The target is a polyketide cyclase from Pseudomonadota.

Target sequence: MAKVSVKKVINATAHTVWEYVSNWGGTSEWIPGVGPVTVEGDGVGAIRSADLAPETGFPGRISERLESYDNQVMAFSYSVIGDSPIPITDYLASMSVEKLSNNTCEVTWESTWETELDESELIAAFEMLYSISLDNVAKATC

Starting minibinder sequence: LDEVVLDLAPDEPEGARLTIRLLRTNPPFQMFIYAAASADELSPESEEIAIRYLSRVSPPLGRFARRPGGLDIMRRLYEAAV

A model of the two together, with the target as the first chain:
Amino acid sequence: MAKVSVKKVINATAHTVWEYVSNWGGTSEWIPGVGPVTVEGDGVGAIRSADLAPETGFPGRISERLESYDNQVMAFSYSVIGDSPIPITDYLASMSVEKLSNNTCEVTWESTWETELDESELIAAFEMLYSISLDNVAKATC
Amino acid sequence: LDEVVLDLAPDEPEGARLTIRLLRTNPPFQMFIYAAASADELSPESEEIAIRYLSRVSPPLGRFARRPGGLDIMRRLYEAAV
Repeated sequence: MAKVSVKKVINATAHTVWEYVSNWGGTSEWIPGVGPVTVEGDGVGAIRSADLAPETGFPGRISERLESYDNQVMAFSYSVIGDSPIPITDYLASMSVEKLSNNTCEVTWESTWETELDESELIAAFEMLYSISLDNVAKATC
Repeated sequence: LDEVVLDLAPDEPEGARLTIRLLRTNPPFQMFIYAAASADELSPESEEIAIRYLSRVSPPLGRFARRPGGLDIMRRLYEAAV
């Protein structure tokens, strides 16, 4: 079982950052390589789908289901459903926002999954993707 | 396996012409380098991840990446890999 965990302190209010990352259909704005997002449903159980750009090395359409959402705790979890362009199984991820002060917060993005690929290489790829994406969140919310 | 030779600096103390094996069909490396190259500038956190990975791939590459401006090679690696 592979585990990825990336954290970033962002100089913005927890509320602002939470609303930005928890917008279920908004990932094309801040995750590199994610094309236009479509959403089916609303709330827990909603499915977002997008094409991954060929330049990512994993071209194809990925679909994700919102598994849990807690606006008070500022945390959500999601899974990949169906066939994945990234050859992973049992992908479960969470994002959470923790208030540190009136003007700072910490975002945590974690996942667990299995792969037939080289695990250490794919872990590094997810770490970079998560870290760059959180840099983009900081730029958009600061 | 496709290989690309990067001449990192002719004045490098180790005489650094590096052969970097860029696997044009290695999707995890491609995803890594695409993510890194998508940013105009890496945050300190993202720089640490990049340097750690590059050092594991090739210690001379990791040493070059720690130099001021050394991480500009991420875009060169991306262009060579794509």

Every structure and binding effect described here is computed rather than measured.

## Mutant 1: Ala36

Changing the binder's alanine 36 to glycine is predicted to be strongly affinity-reducing relative to the starting design, our first reference. Ala36, in helix 3, rests against target Met128, whereas the mutant cannot be placed reliably on the target. Glycine removes the contacting methyl group and tends to destabilize helices, and either effect could contribute.

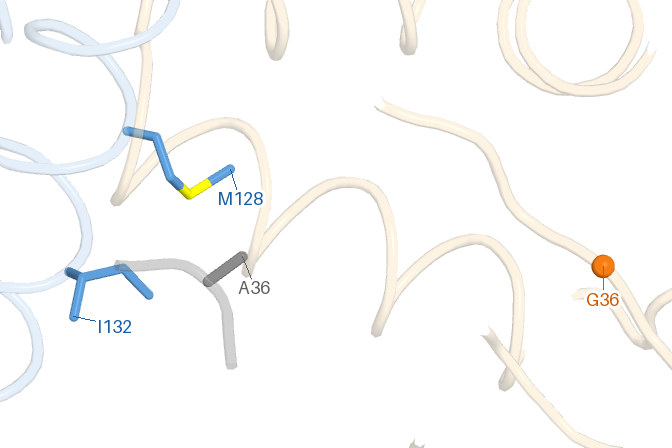
Alanine 36 to glycine, overlaid on the reference pose, with the old side chain gray, the new residue orange, and target Met128 and Ile132 blue. These views use one predicted model apiece and draw its polar contacts as dashes; a bond that most other predictions lack is treated as absent in the text.

## Mutant 2: Gln30 and Ser43

Grafting glutamine 30 to tyrosine and serine 43 to asparagine onto the reference greatly loosens its predicted grip. In the reference, Gln30 hydrogen-bonds to the backbone of target Glu55, and Ser43 to target Asp135. No trustworthy bound arrangement emerges for the mutant, and neither replacement can be blamed individually.

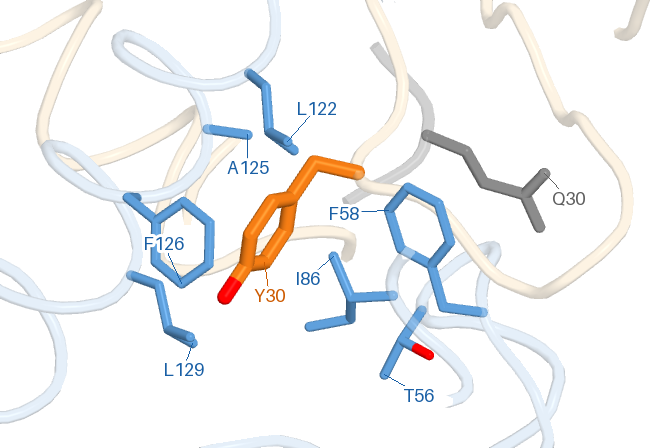
Glutamine 30 to tyrosine, overlaid on the reference pose, with target residues including Thr56 and Phe58.

## Mutant 3: Ala35

With alanine 35 to histidine introduced, predicted affinity holds steady, so the reference stays. Histidine keeps alanine's contacts with target Met128 and Leu129 and adds a hydrogen bond to the backbone of target Pro32. A larger residue fits, but an extra bond need not bring a net gain.

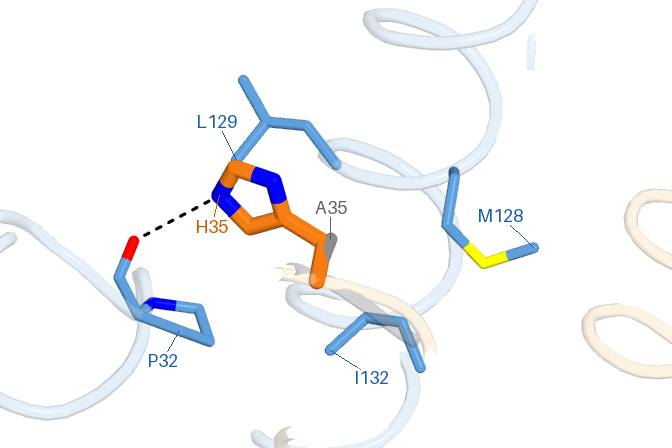
Alanine 35 to histidine, with target Pro32, Met128, Leu129 and Ile132.

## Mutant 4: Ala35

Once alanine 35 to valine is in the sequence, affinity is expected to be much lower. The contacts with target Met128 and Leu129 disappear, and binder Asn26 and Pro28 lose interactions too. Since histidine fits, size alone is an unlikely cause. Valine branches close to the backbone, which may suit this helical position poorly.

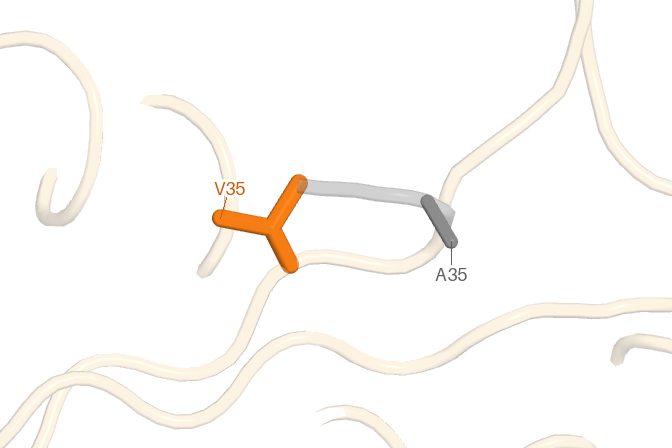
Alanine 35 to valine, with the reference binder overlaid on the new pose and no target residue near enough to draw.

## Mutant 5: Ser46

The serine 46 to tryptophan mutant's engagement with the target is predicted to fade. Ser46 hydrogen-bonds to target Ser131 and Asp135; tryptophan keeps the Asp135 bond but only leans against Ser131. Binder Ser43 also loses its bond to Asp135, and binder Glu45 its salt bridge to target Lys8. The bulky ring probably disrupts this polar network.

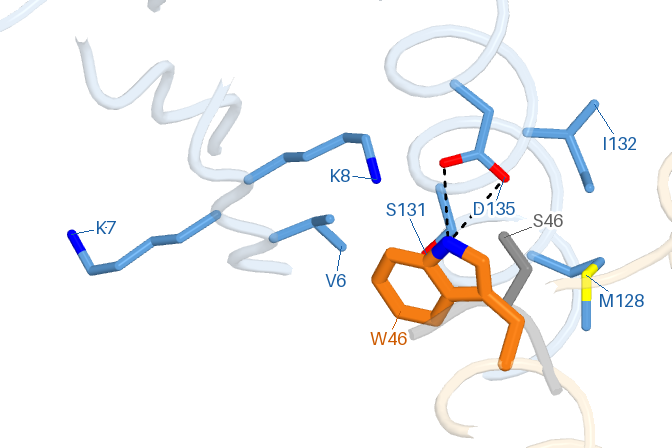
Serine 46 to tryptophan, with target residues including Lys8, Ser131 and Asp135.

## Mutant 6: Pro28

Proline 28 to tyrosine is computed to be neutral for binding and is not kept. Like proline, tyrosine lies against target Phe58, Leu117, Glu121 and Leu122, and it also reaches target Pro87. Elsewhere, binder Tyr78 gains a hydrogen bond to the backbone of target Glu55. The largely nonpolar patch at position 28 seems to accept either ring.

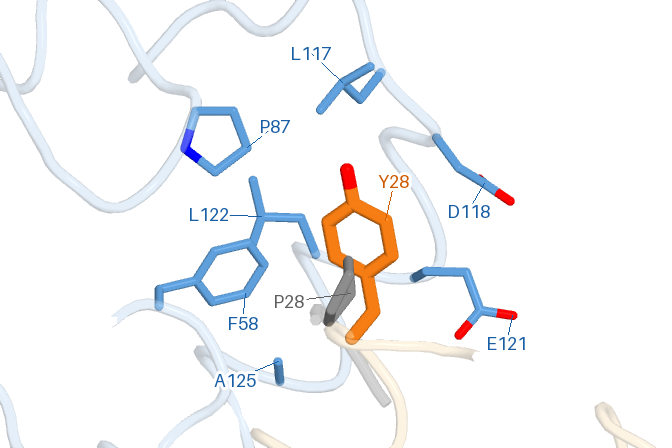
Proline 28 to tyrosine, with target residues including Phe58, Pro87 and Leu117.

## Mutant 7: Ser38

The prediction for serine 38 to valine is affinity-neutral, and the reference stays. Both side chains touch target Pro32, suggesting that the hydroxyl is dispensable. The bond from binder Tyr78 to target Glu55 appears here too.

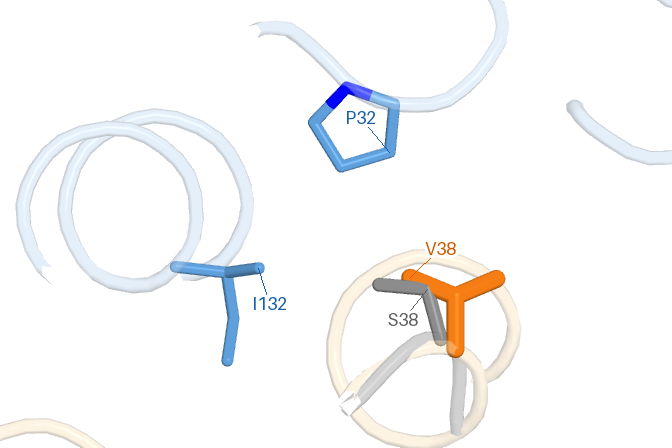
Serine 38 to valine, with target Pro32 and Ile132.

## Mutant 8: Pro27 and Met31

Adding proline 27 to serine and methionine 31 to phenylalanine leaves the modelled grip unchanged, and neither is kept. Phe31 preserves methionine's backbone hydrogen bond to target Thr56 and its contacts with target Phe58, Ala125 and Phe126, while extending to Ile86 and Leu129. Ser27, however, only grazes target Phe58, where proline sits against both it and Gly57. A gain and a loss may cancel, or both may be small.

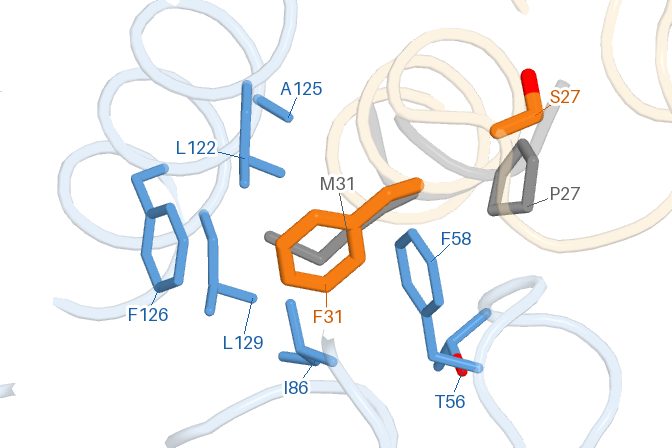
Methionine 31 to phenylalanine and proline 27 to serine, with target residues including Phe58, Ile86 and Phe126.

## Mutant 9: Glu45

With glutamate 45 to histidine introduced, predicted affinity falls sharply. Glu45 forms a salt bridge with target Lys8, despite lying near the similarly charged target Asp135. The mutant has no dependable placement, which suggests that the attraction to lysine matters more than relief from that repulsion.

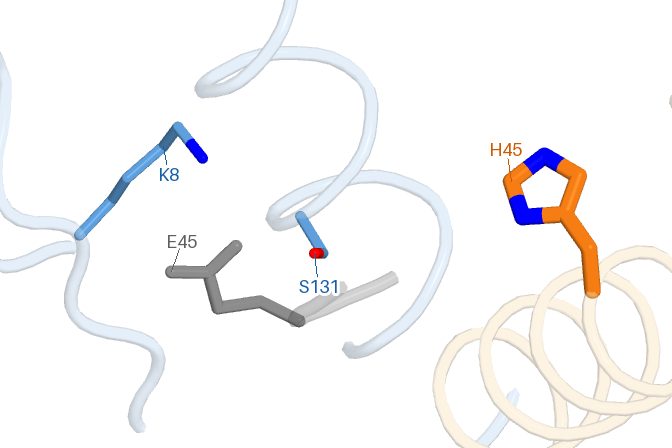
Glutamate 45 to histidine, overlaid on the reference pose, with target Lys8 and Ser131.

## Mutant 10: Tyr34 and Glu45

Once tyrosine 34 to tryptophan and glutamate 45 to arginine are in place, expected affinity is far lower. Tyr34 ordinarily lies across target Pro32, Gly33, Glu55 and Thr56, and Glu45 pairs with target Lys8. Now the binder shifts, and neither new residue holds a lasting contact. Ring bulk, charge reversal or both could be responsible.

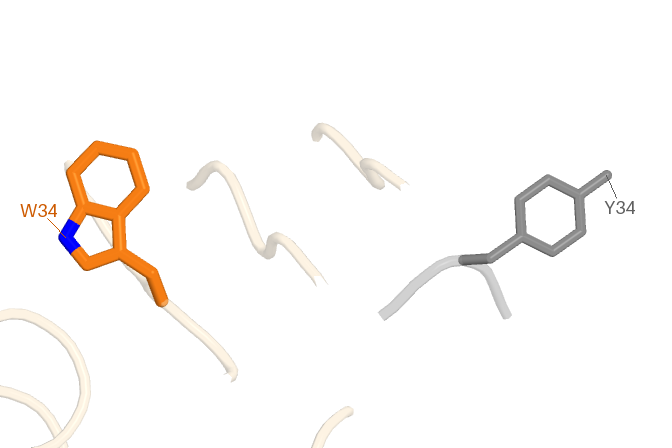
Tyrosine 34 to tryptophan, with the reference binder overlaid on the new pose and no target residue within drawing range.

## Mutant 11: Met31 and Tyr78

With methionine 31 to arginine and tyrosine 78 to phenylalanine, modelled engagement weakens. Arg31 touches target Gly57 and Phe58 but gives up Ala125, Phe126 and the backbone bond to Thr56. Phe78 loses tyrosine's contact with target Glu55. A charge plausibly suits methionine's hydrophobic site poorly, although the paired replacements leave the cause uncertain.

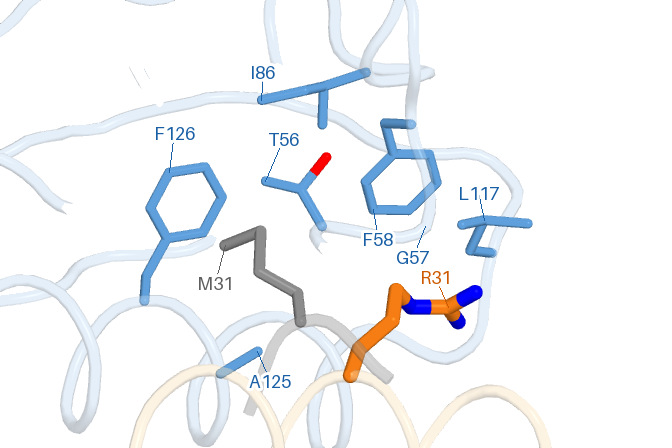
Methionine 31 to arginine, with target residues including Thr56, Gly57 and Phe58.

## Mutant 12: Thr19

Threonine 19 to isoleucine is predicted to be favorable for binding, and this mutant becomes the reference. Neither residue at this helix 2 position makes sustained contact with the target. Binder Tyr78 gains its bond to target Glu55, but it does so in neutral mutants too, so the contacts do not explain the improvement.

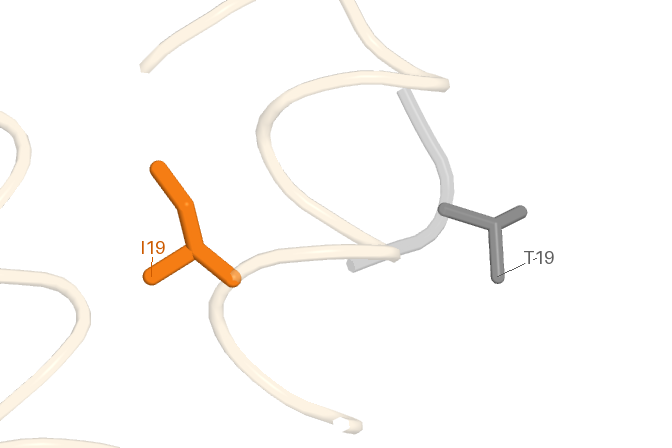
Threonine 19 to isoleucine, with the earlier binder overlaid on the new pose and no target residue close enough to show.

## Mutant 13: Pro28 and Tyr34

Together, proline 28 to tyrosine and tyrosine 34 to glutamine are computed to be affinity-reducing. Tyr28 lacks proline's contact with target Leu117. Gln34 stays against target Glu55 and Thr56 but loses Pro32 and Gly33, including a hydrogen bond to the Gly33 backbone. Because Tyr28 alone is neutral in the starting design, suspicion falls on losing the ring at position 34.

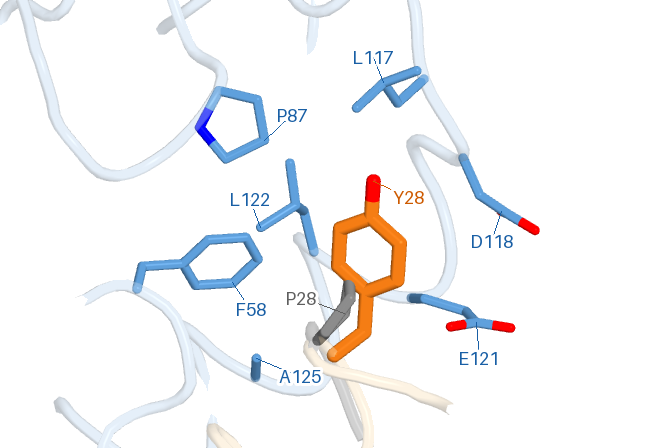
Proline 28 to tyrosine, with target residues including Phe58, Glu121 and Leu122.

## Mutant 14: Ala9 and Met31

Grafting alanine 9 to serine and methionine 31 to phenylalanine onto the reference leaves its predicted grip much the same, so neither carries forward. Position 9, in a loop, has no persistent target contact either way. Phe31 again reaches target Ile86 and Leu129, this time losing Phe126. The site appears to tolerate an aromatic ring without rewarding it.

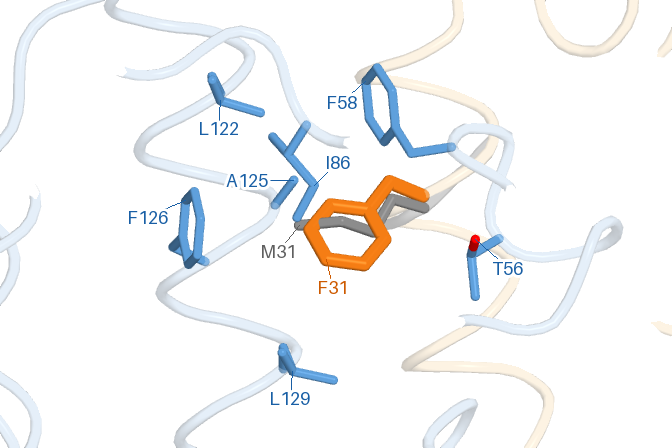
Methionine 31 to phenylalanine, with target residues including Ile86, Phe126 and Leu129.

## Mutant 15: Ala50 and Tyr78

With alanine 50 to methionine and tyrosine 78 to phenylalanine introduced, predicted affinity rises, and both join Ile19 in the reference. Met50, in helix 4, only brushes target Met128, as alanine does. Phe78 has no hydroxyl to bond with the backbone of target Glu55 and rests against that residue instead, while binder Tyr34 loses its bond to target Gly33. These contacts offer no clear explanation, and neither replacement earns sole credit.

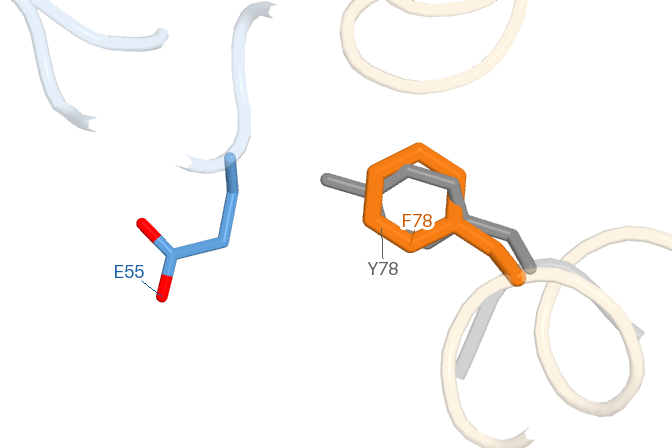
Tyrosine 78 to phenylalanine, with target Glu55.

## Mutant 16: Asp7 and Gln30

Once aspartate 7 to arginine and glutamine 30 to arginine are in the sequence, expected affinity is unchanged, and the reference stands. Position 7, in helix 1, stays out of regular contact. Arg30 keeps the hydrogen bond to the backbone of target Glu55 while trading contact with target Thr56 for Glu55. Either long hydrogen-bond donor seems to serve.

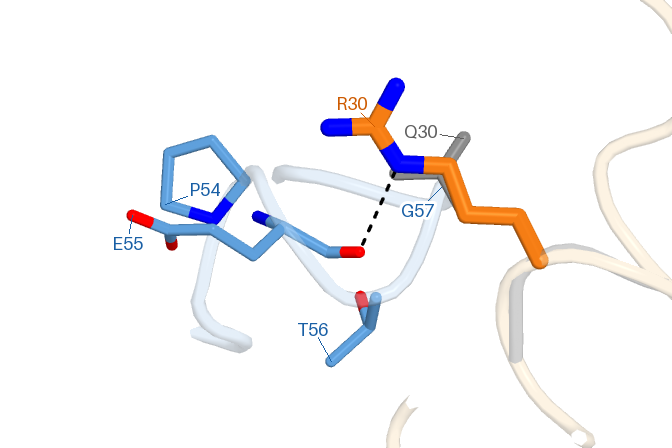
Glutamine 30 to arginine, with target Pro54, Glu55, Thr56 and Gly57.

## Mutant 17: Gln30 and Glu45

With glutamine 30 to glutamate and glutamate 45 to lysine, engagement is predicted to fade markedly. Glu30, whose charged side chain cannot donate the bond to target Glu55, retains only target Gly57. Lys45 forfeits the salt bridge to target Lys8 and merely skims Lys7 and Ser131. Binder Phe78 also leaves Glu55. Each replacement puts a like charge near a former partner, so either could contribute.

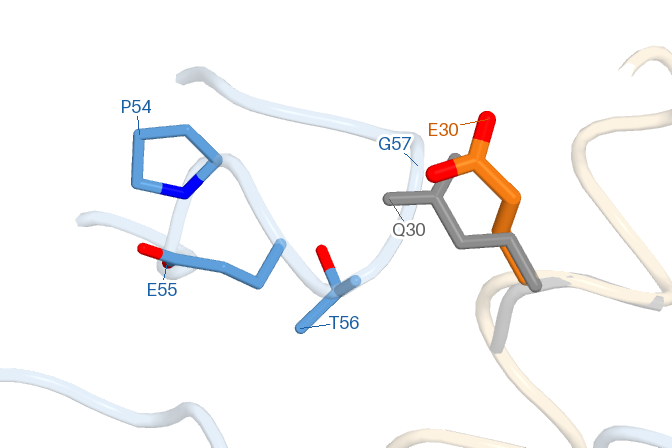
Glutamine 30 to glutamate, with target Pro54, Glu55, Thr56 and Gly57.

## Mutant 18: Arg56

Arginine 56 to histidine is modelled as neutral for binding and is not adopted. Arg56, in helix 4, makes only glancing contact with target Ser120 and Ala124. Histidine loses even that, apparently at little cost.

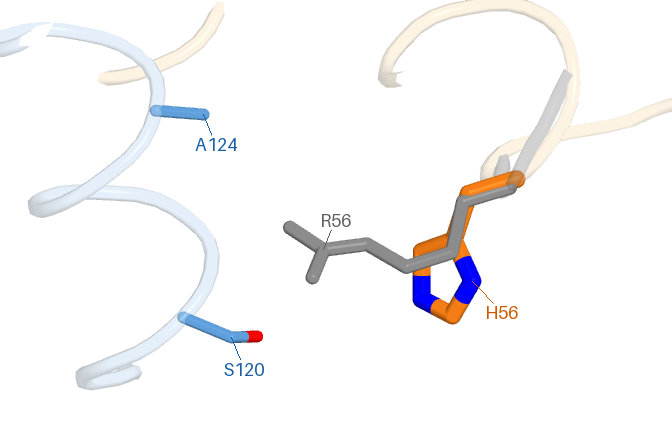
Arginine 56 to histidine, with target Ser120 and Ala124.

## What the predictions favor

The best design is mutant 15, combining threonine 19 to isoleucine, alanine 50 to methionine and tyrosine 78 to phenylalanine. It is predicted to bind far better than the start, with a confidently modelled interface.

Final sequence: LDEVVLDLAPDEPEGARLIIRLLRTNPPFQMFIYAAASADELSPESEEIMIRYLSRVSPPLGRFARRPGGLDIMRRLFEAAV

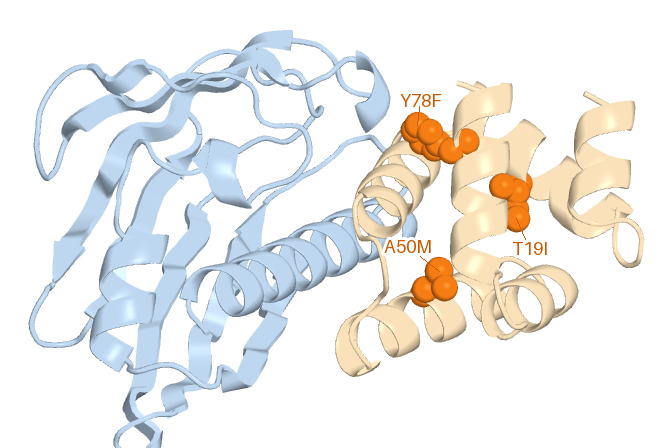
The final complex, with the target pale blue, the binder pale orange and side chains that differ from the start as orange spheres.

The predicted gains come from nonpolar replacements outside the main contacts, while the central interface stays intact. There, the binder's Pro28, Met31, Phe32, Ala35 and Ala36 cover a hydrophobic target surface around Phe58, Ala125 and Met128. The predictions favor proline or tyrosine at 28, methionine or phenylalanine at 31, tyrosine at 34, alanine or histidine at 35, and alanine at 36.

Around this core, they favor a hydrogen-bond donor such as glutamine or arginine at 30, glutamate at 45 facing target Lys8, and the serines at 43 and 46 near target Asp135. They argue against glycine at 36, valine at 35, tryptophan at 46 and removing the negative charge at 45. On the weaker evidence of paired replacements, they also discourage arginine at 31, tyrosine or glutamate at 30, asparagine at 43, and tryptophan or glutamine at 34.